# Substitutions in an antibody Fv against an MSMEG_0570 family protein

The target was the MSMEG_0570 family nitrogen starvation response protein from Gammaproteobacteria.

Target sequence: MPALNFKVRWPDGSIDVCYSPSTVLHEYLKETQCYSVSEFLTRARSALNEASARVERKYGYQCSSAMDQLGRINMKAAKFNQDDDGRVEIISITP

Starting Fv, with heavy (HC) and light (LC) chains each numbered sequentially: VH: QVQLRESGPGLVKPSQTLSLTCTVSGDSVSSRDNHWNWIRQRPGRGLEWIGYILSSGSTNYNPSLRSRIAISLETAKNQLSLRLSSVSAADTAIYYCAREDELLGGGTYYPTIGFWGQGTLVTVSS VL: DIQMTQSPSSLSASVGDRVTITCRASHNIRNSLNWYQQKPGKAPKLLIYAASNLHSGVPSRFSGSGSRTDFTLTISSLQPEDFAAYYCQQQYNFRITFGQGTRLEIK

In silico complex, binder last:
């Protein structure tokens, strides 16, 4: 399965390069689009859970890198819990 | 070595459209991650952000100027452009194009306006 | 929109002085603040990013501090080449706002 990187900019301007073990990410996030923090988290969780499920089905093991990535996204998003106007920009999605 | 250079007319009459071009060398305006900015400085000082464009063509404009701004890319010439409509004397300024740079701080990256052109003066006068 | 208020608007100081310039944001911008120096006839240059990180090649006499709404640029021992305008710049939620600037004159 080809892996993807998705580069995101958080409301404070900080930039993270995130990992997905599956191209299924494209069904959930669009390059250059902005989302609220809560909507980004919902979409990212769905994408990474499905990516992990596809890896587990193919190889028989849970994908720890997808779950680690989701954990980091959860931690970062929590910093913006009280910012109703906070936006996340998907800068790029690349193989 | 990224280099940016603004060009365009130095004098524009009121009510006309100000058009500027920024020529980029040492990088490509079509590079996926880059944010390309226009910034101006009116006489007496004060930097004012006009807007940026991503290589995809997506734009983000200063709300106070949004109705008059168009930023676009000309990938074949490796250029970006600014059009500002319905100009008045208040639009007299030095205009800069600039590219974002991403710098590491505290375990993550932060965008900065790291690469600036030399600036070009545009005077709006009868 | 987030307003950035810089003070003072101008100051005169002597070589060797400690100089402090402040910037206040109308909203919590966390550490999303950069400082620039601009010499006459030149484009701005980055000094400090993310409130307190010194950009490569900037003399160590420059430092930045603060978070949320209150930020400070300090020059610990002013040098003649520090005559310039100084600007803070915020970028919270991808909107860029500059402070109005501080003109520093060397006596």
């Amino acid at each position: 399965m080809p892996a993807l990187n998705f580069k995101v900019r958080w409301p404070d301007g900080s930039i993270d390069v995130c990992y997905s073990p599956s191209t299924v990410l494209h069904e959930y996030l669009k390059e250059t689009q902005c989302y609220s923090v809560s909507e980004f988290l919902t979409r990212a969780r769905s994408a990474l859970n499905e990516a992990s499920a596809r890896v587990e089905r193919k190889y028989g093991y849970q994908c720890s890198s997808a779950m680690d990535q989701l954990g980091r996204i959860n931690m970062k998003a929590a910093k913006f819990n009280q910012d109703d106007d906070g936006r996340v920009e998907i800068i790029s999605i690349t193989p | 070595q990224v280099q940016l250079r603004e060009s365009g007319p130095g004098l524009v009459k009121p009510s006309q459209t100000l058009s500027l071009t920024c020529t980029v060398s040492g990088d490509s305006v079509s590079s996926r991650d880059n944010h390309w900015n226009w910034i101006r400085q009116r006489p007496g000082r004060g930097l004012e952000w006009i807007g940026y464009i991503l290589s995809s063509g997506s734009t983000n404009y200063n709300p106070s100027l949004r109705s008059r701004i168009a930023i676009s890319l000309e990938t074949a010439k490796n250029q970006l452009s600014l059009r500002l409509s319905s100009v008045s004397a208040a639009d007299t300024a030095i205009y800069y194009c600039a590219r974002e740079d991403e710098l590491l701080g505290g375990g993550t990256y932060y965008p900065t306006i790291g690469f600036w052109g030399q600036g070009t003066l545009v005077t709006v006068s009868s | 929109d987030i307003q950035m208020t810089q003070s003072p608007s101008s100051l005169s100081a002597s070589v060797g002085d400690r100089v402090t310039i402040t910037c206040r944001a109308s909203h919590n911008i966390r550490n999303s603040l950069n400082w620039y120096q601009q010499k006459p006839g030149k484009a701005p240059k980055l000094l400090i990013y993310a409130a307190s990180n010194l950009h490569s090649g900037v003399p160590s006499r420059f430092s930045g501090s603060g978070s949320r709404t209150d930020f400070t640029l300090t020059i610990s021992s002013l040098q003649p080449e520090d005559f310039a305008a100084y600007y803070c710049q915020q970028q919270y939620n991808f909107r860029i706002t500059f402070g109005q600037g501080t003109r520093l004159e060397i006596k």

Every structure and outcome here was predicted by computation, and none was measured.

## HC S56G

HC S56, in CDR-H2, only grazed target T32. Glycine there ranked better and entered the running best. Its own contact stayed marginal, but HC Y52 gained a hydrogen bond to target E89, perhaps because a more flexible loop let the tyrosine settle.

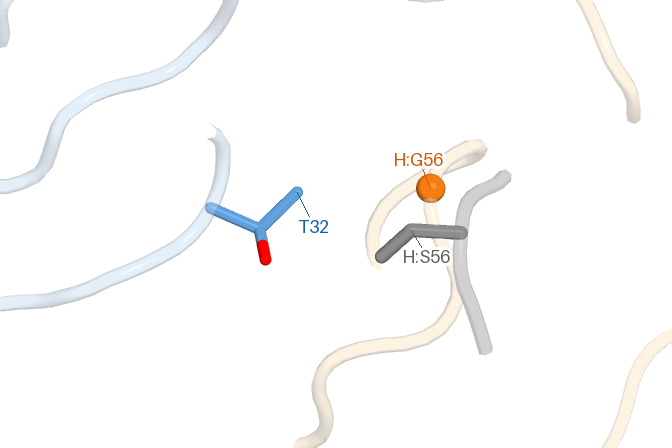
HC S56G beside target T32, with the old side chain gray, the new one orange and the target blue. These views use one predicted model apiece and draw its polar contacts as dashes; the discussion ignores those that don't recur across predictions.

## HC S58A/Y109W

HC S58 hydrogen-bonded to target T32, and HC Y109 in CDR-H3 paired backbones with target I15. The candidate ranked worse. Tryptophan kept the pairing and added packing on I15, but alanine lost the T32 bond, which may have outweighed that gain.

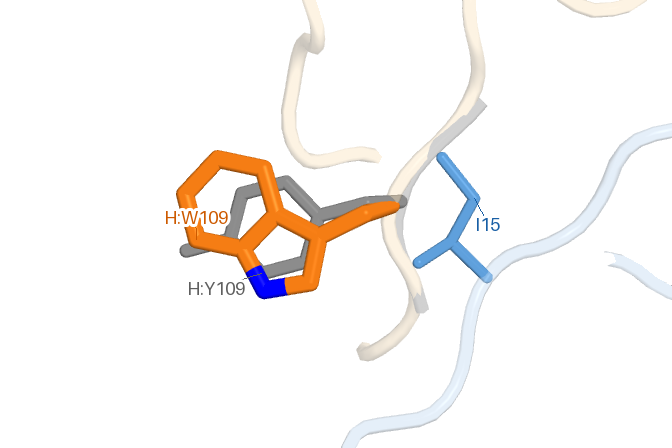
HC Y109W beside target I15.

## HC G56K/S58N/T108L

HC G56 and S58 met target T32, while HC T108 hydrogen-bonded to target D16 and the I15 backbone. These substitutions were predicted to impair binding severely. The complex could not be modelled reliably, leaving no contacts to explain why.

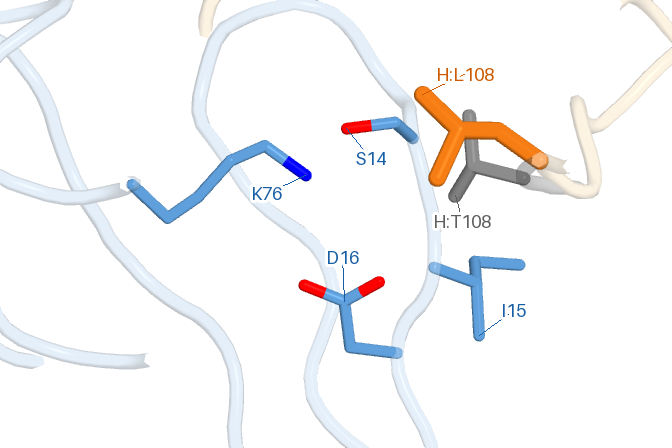
HC T108L with target S14, I15 and D16.

## HC L54F and LC F94M

HC L54 rested against target T32 and E89, and LC F94 in CDR-L3 nestled among target R9, W10, C34, R87, V88 and E89. The pair was expected to hurt. HC F54 kept leucine's partners, but LC M94 lost W10 and V88, and HC H35 and Y52 lost hydrogen bonds to R9. Methionine probably filled the site less well than a ring.

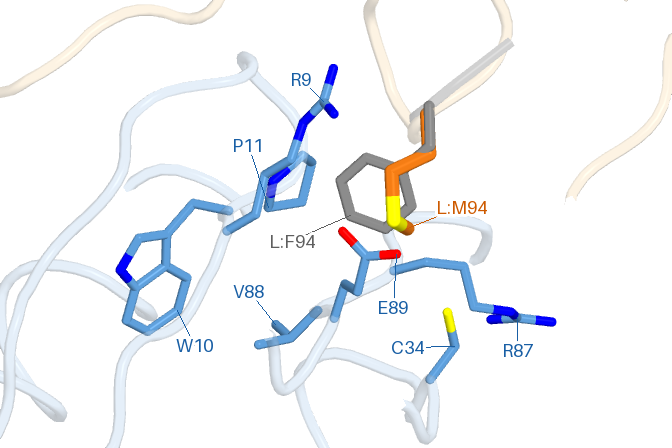
LC F94M among target R9, W10, V88 and E89.

## HC Y52L

HC Y52, in CDR-H2, hydrogen-bonded to target R9 and E89. Leucine ranked far worse. It made no lasting contact, and HC L54 slipped off target T32. This charged patch apparently needed tyrosine's reach and hydroxyl.

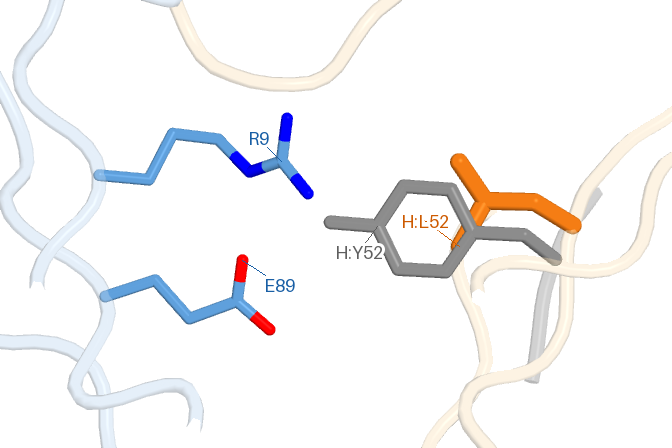
HC Y52L near target R9 and E89.

## HC E102D

In CDR-H3, HC E102 formed a salt bridge with target K7 and lay against target I15. Aspartate was predicted to impair binding. It retained I15 but lost the bridge, probably because it holds the same charge on a shorter arm.

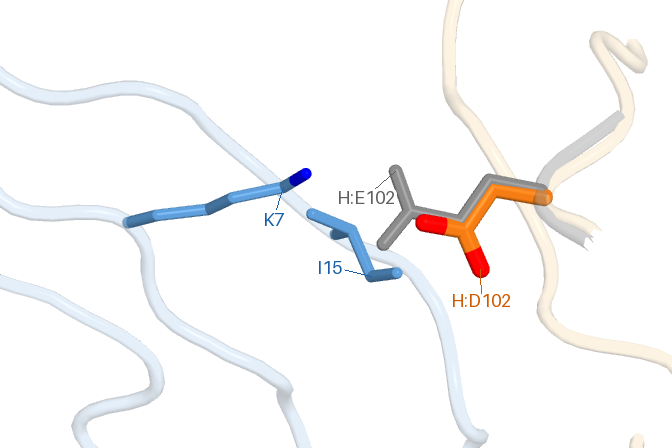
HC E102D with target K7 and I15.

## HC R32L and LC Y92M/F94L

HC R32 paired with the charge of target E31. LC Y92 covered target P11 and D12 and hydrogen-bonded to D83, while LC F94 filled the site beside target W10. Together the substitutions ranked far worse. Contacts with target E31, D83, W10, C34 and V88 disappeared, so the cost may have been shared.

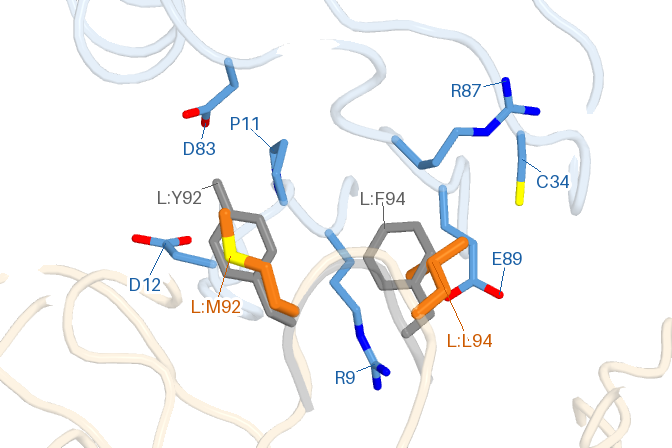
LC Y92M/F94L with target R9, P11, D12 and D83.

## HC E100F/P111A

In CDR-H3, HC E100 formed a salt bridge with target R9, and HC P111 sat against target G13 and I15. This candidate was predicted to improve binding and became the running best. Phenylalanine hardly reached R9, but alanine made a backbone hydrogen bond with G13. Proline lacks the amide hydrogen to donate such a bond, a plausible explanation, although neither substitution was tried alone.

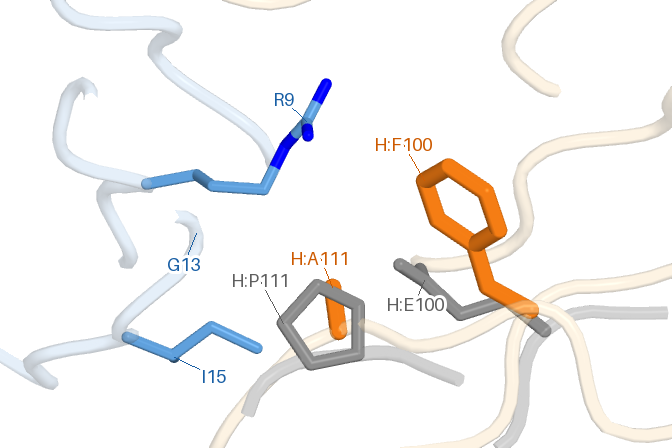
HC E100F/P111A with target R9, G13 and I15.

## HC A111E

HC A111 bonded to the target G13 backbone and touched I15. Glutamate was expected to hurt greatly. It kept both contacts and even added a salt bridge to target R9, so the contacts did not explain the result. Burying a larger, charged group may have been costly.

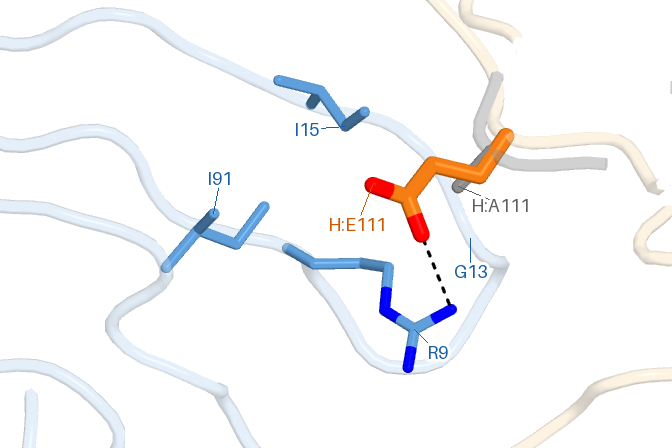
HC A111E with target R9, G13 and I15.

## HC F100D and LC N31S

HC F100 brushed target R9, as LC N31 did target D12. The ranking hardly moved, and the running best stayed. Neither new residue held a steady contact, suggesting that the old side chains had contributed little.

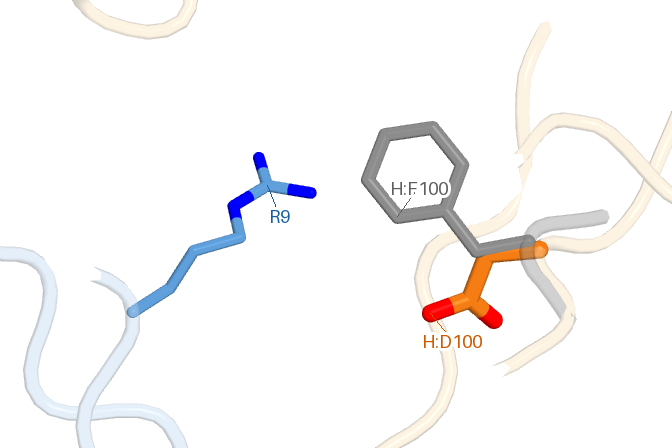
HC F100D near target R9.

## HC H35Y/L54F/Y110W

HC H35, in CDR-H1, hydrogen-bonded to target E89 and touched I91. HC L54 met target T32 and E89, and HC Y110 lay on target S14. The combination ranked worse. HC Y35 added target R9 and HC W110 added target D12 and G13, but HC F54 traded E89 for I91, and HC Y52 lost its E89 bond. The larger rings may have crowded that region.

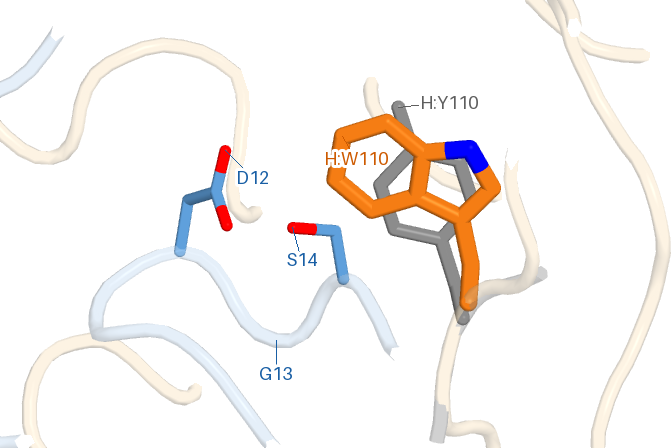
HC Y110W with target D12, G13 and S14.

## HC L54F and LC S32G

HC L54 leaned on target T32 and E89, while LC S32 hydrogen-bonded to the target D12 backbone. Predicted binding was essentially unchanged, and neither substitution was kept. Phenylalanine had the same partners, and glycine lost the bond. New hydrogen bonds from HC T108 to target I15 and D16 possibly compensated.

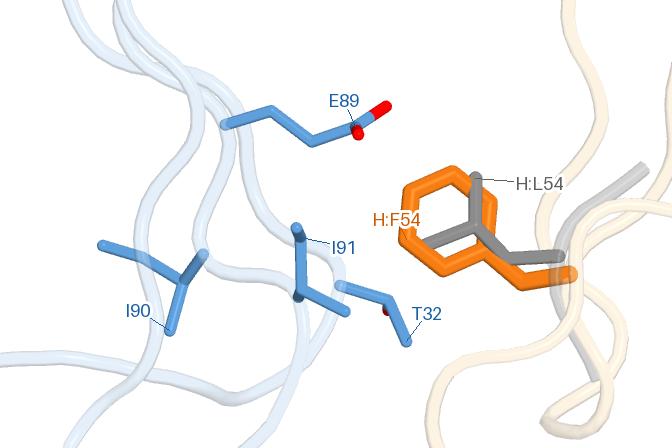
HC L54F with target T32, E89 and I91.

## HC G56S/F100E and LC I96P

HC G56 and F100 skimmed target T32 and R9 respectively, and LC I96 had no stable target contact. This candidate ranked far worse. HC E100 regained its R9 salt bridge, while HC S56 and LC P96 added nothing. Reversing the earlier glycine substitution may have hurt, and proline may have strained CDR-L3.

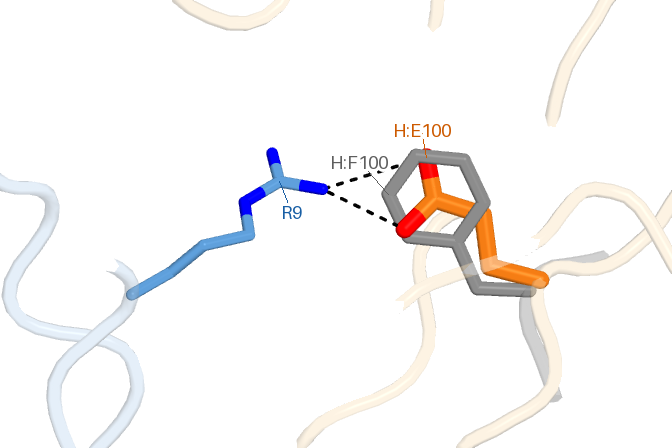
HC F100E beside target R9.

## HC D33W

HC D33, in CDR-H1, formed a salt bridge with target K7, hydrogen-bonded to S92 and touched I91. Tryptophan was predicted to impair binding sharply. It lay against target E31 and S92 with neither polar bond, suggesting that bulk could not replace a well-placed charge.

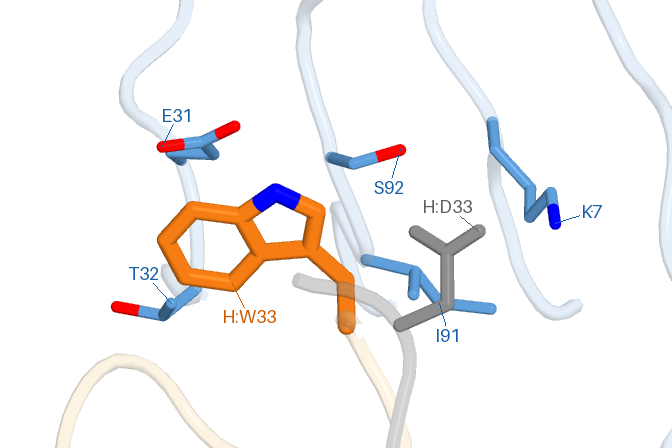
HC D33W with target K7, E31 and S92.

## HC Y110S

The ring of HC Y110, in CDR-H3, rested on target S14. Serine ranked worse. It made only glancing contact with target G13, S14 and I15, and LC S32 lost its bond to target D12. This stretch seemed to favor a broad side chain.

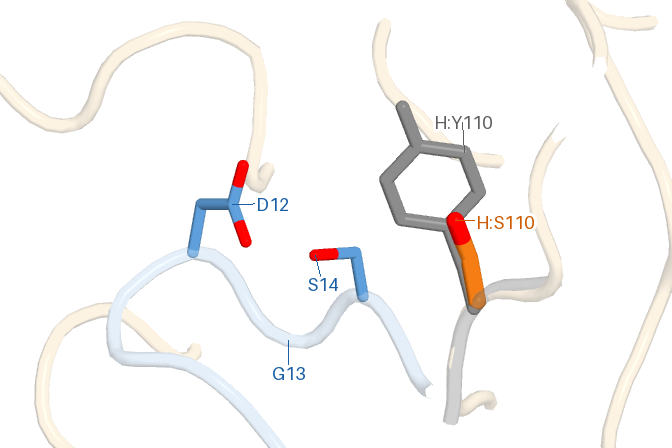
HC Y110S with target D12, G13 and S14.

## HC S58R/Y110W

HC S58 hydrogen-bonded to the side chain and backbone of target T32, and HC Y110 covered target S14. The candidate ranked about level with the running best and was set aside. Arginine lay against T32 but kept only the backbone bond. Tryptophan spread across target D12, G13 and S14, so gains and losses may have cancelled.

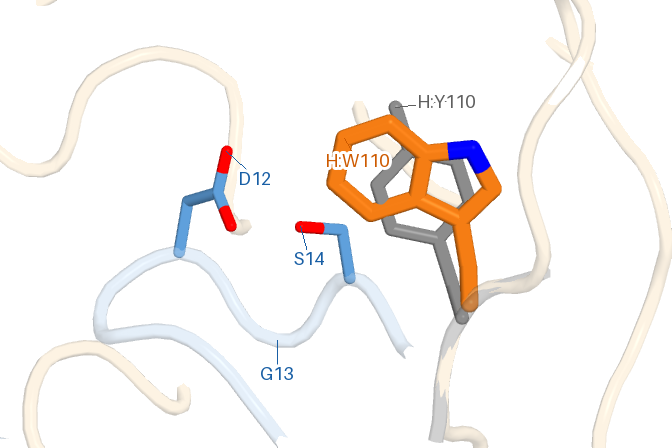
HC Y110W beside target D12, G13 and S14.

## HC H35Y/F100E/Y110W

HC H35 met target E89 and I91, HC F100 scarcely reached target R9, and HC Y110 touched target S14. These substitutions were expected to help and were kept. Tyrosine preserved the E89 hydrogen bond and added packing against R9, glutamate restored the R9 salt bridge, and tryptophan covered target D12 through S14. LC Q91 also gained a hydrogen bond to R9.

HC H35Y/Y110W had ranked worse alongside F54 and F100, so its value probably depended on HC L54, HC E100 or both.

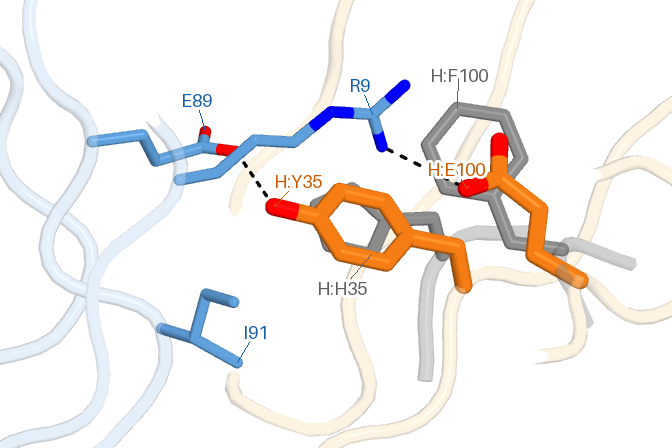
HC H35Y/F100E with target R9, E89 and I91.

## HC H35Y/S56G/Y110W/P111A

The best design overall carried these substitutions, with HC E100 restored and the LC unchanged. It ranked far better than the start, and its interface was predicted with confidence.

Final sequence: VH: QVQLRESGPGLVKPSQTLSLTCTVSGDSVSSRDNYWNWIRQRPGRGLEWIGYILSGGSTNYNPSLRSRIAISLETAKNQLSLRLSSVSAADTAIYYCAREDELLGGGTYWATIGFWGQGTLVTVSS VL: DIQMTQSPSSLSASVGDRVTITCRASHNIRNSLNWYQQKPGKAPKLLIYAASNLHSGVPSRFSGSGSRTDFTLTISSLQPEDFAAYYCQQQYNFRITFGQGTRLEIK

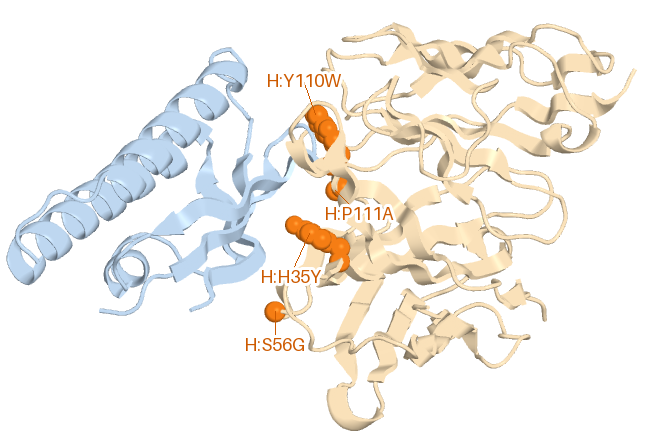
The final complex, with the target pale blue, the binder pale orange and side chains that differ from the start as orange spheres.

## What this target wanted from a binder

The predictions favored acidic side chains that reached target K7: aspartate at HC 33 and glutamate at HC 102. Around target R9 and E89, they favored tyrosine at HC 52, probably phenylalanine at LC 94, and HC Y35 in combination with E100. Along target D12 to I15, they preferred a large aromatic at HC 110 and, apparently, a small residue able to donate a backbone hydrogen bond at HC 111. Glycine suited HC 56 despite minimal contact.

The clearest things to avoid were leucine at HC 52, tryptophan at HC 33, a shorter acid at HC 102, serine at HC 110 and glutamate at HC 111, where even an added salt bridge came with much weaker predicted binding.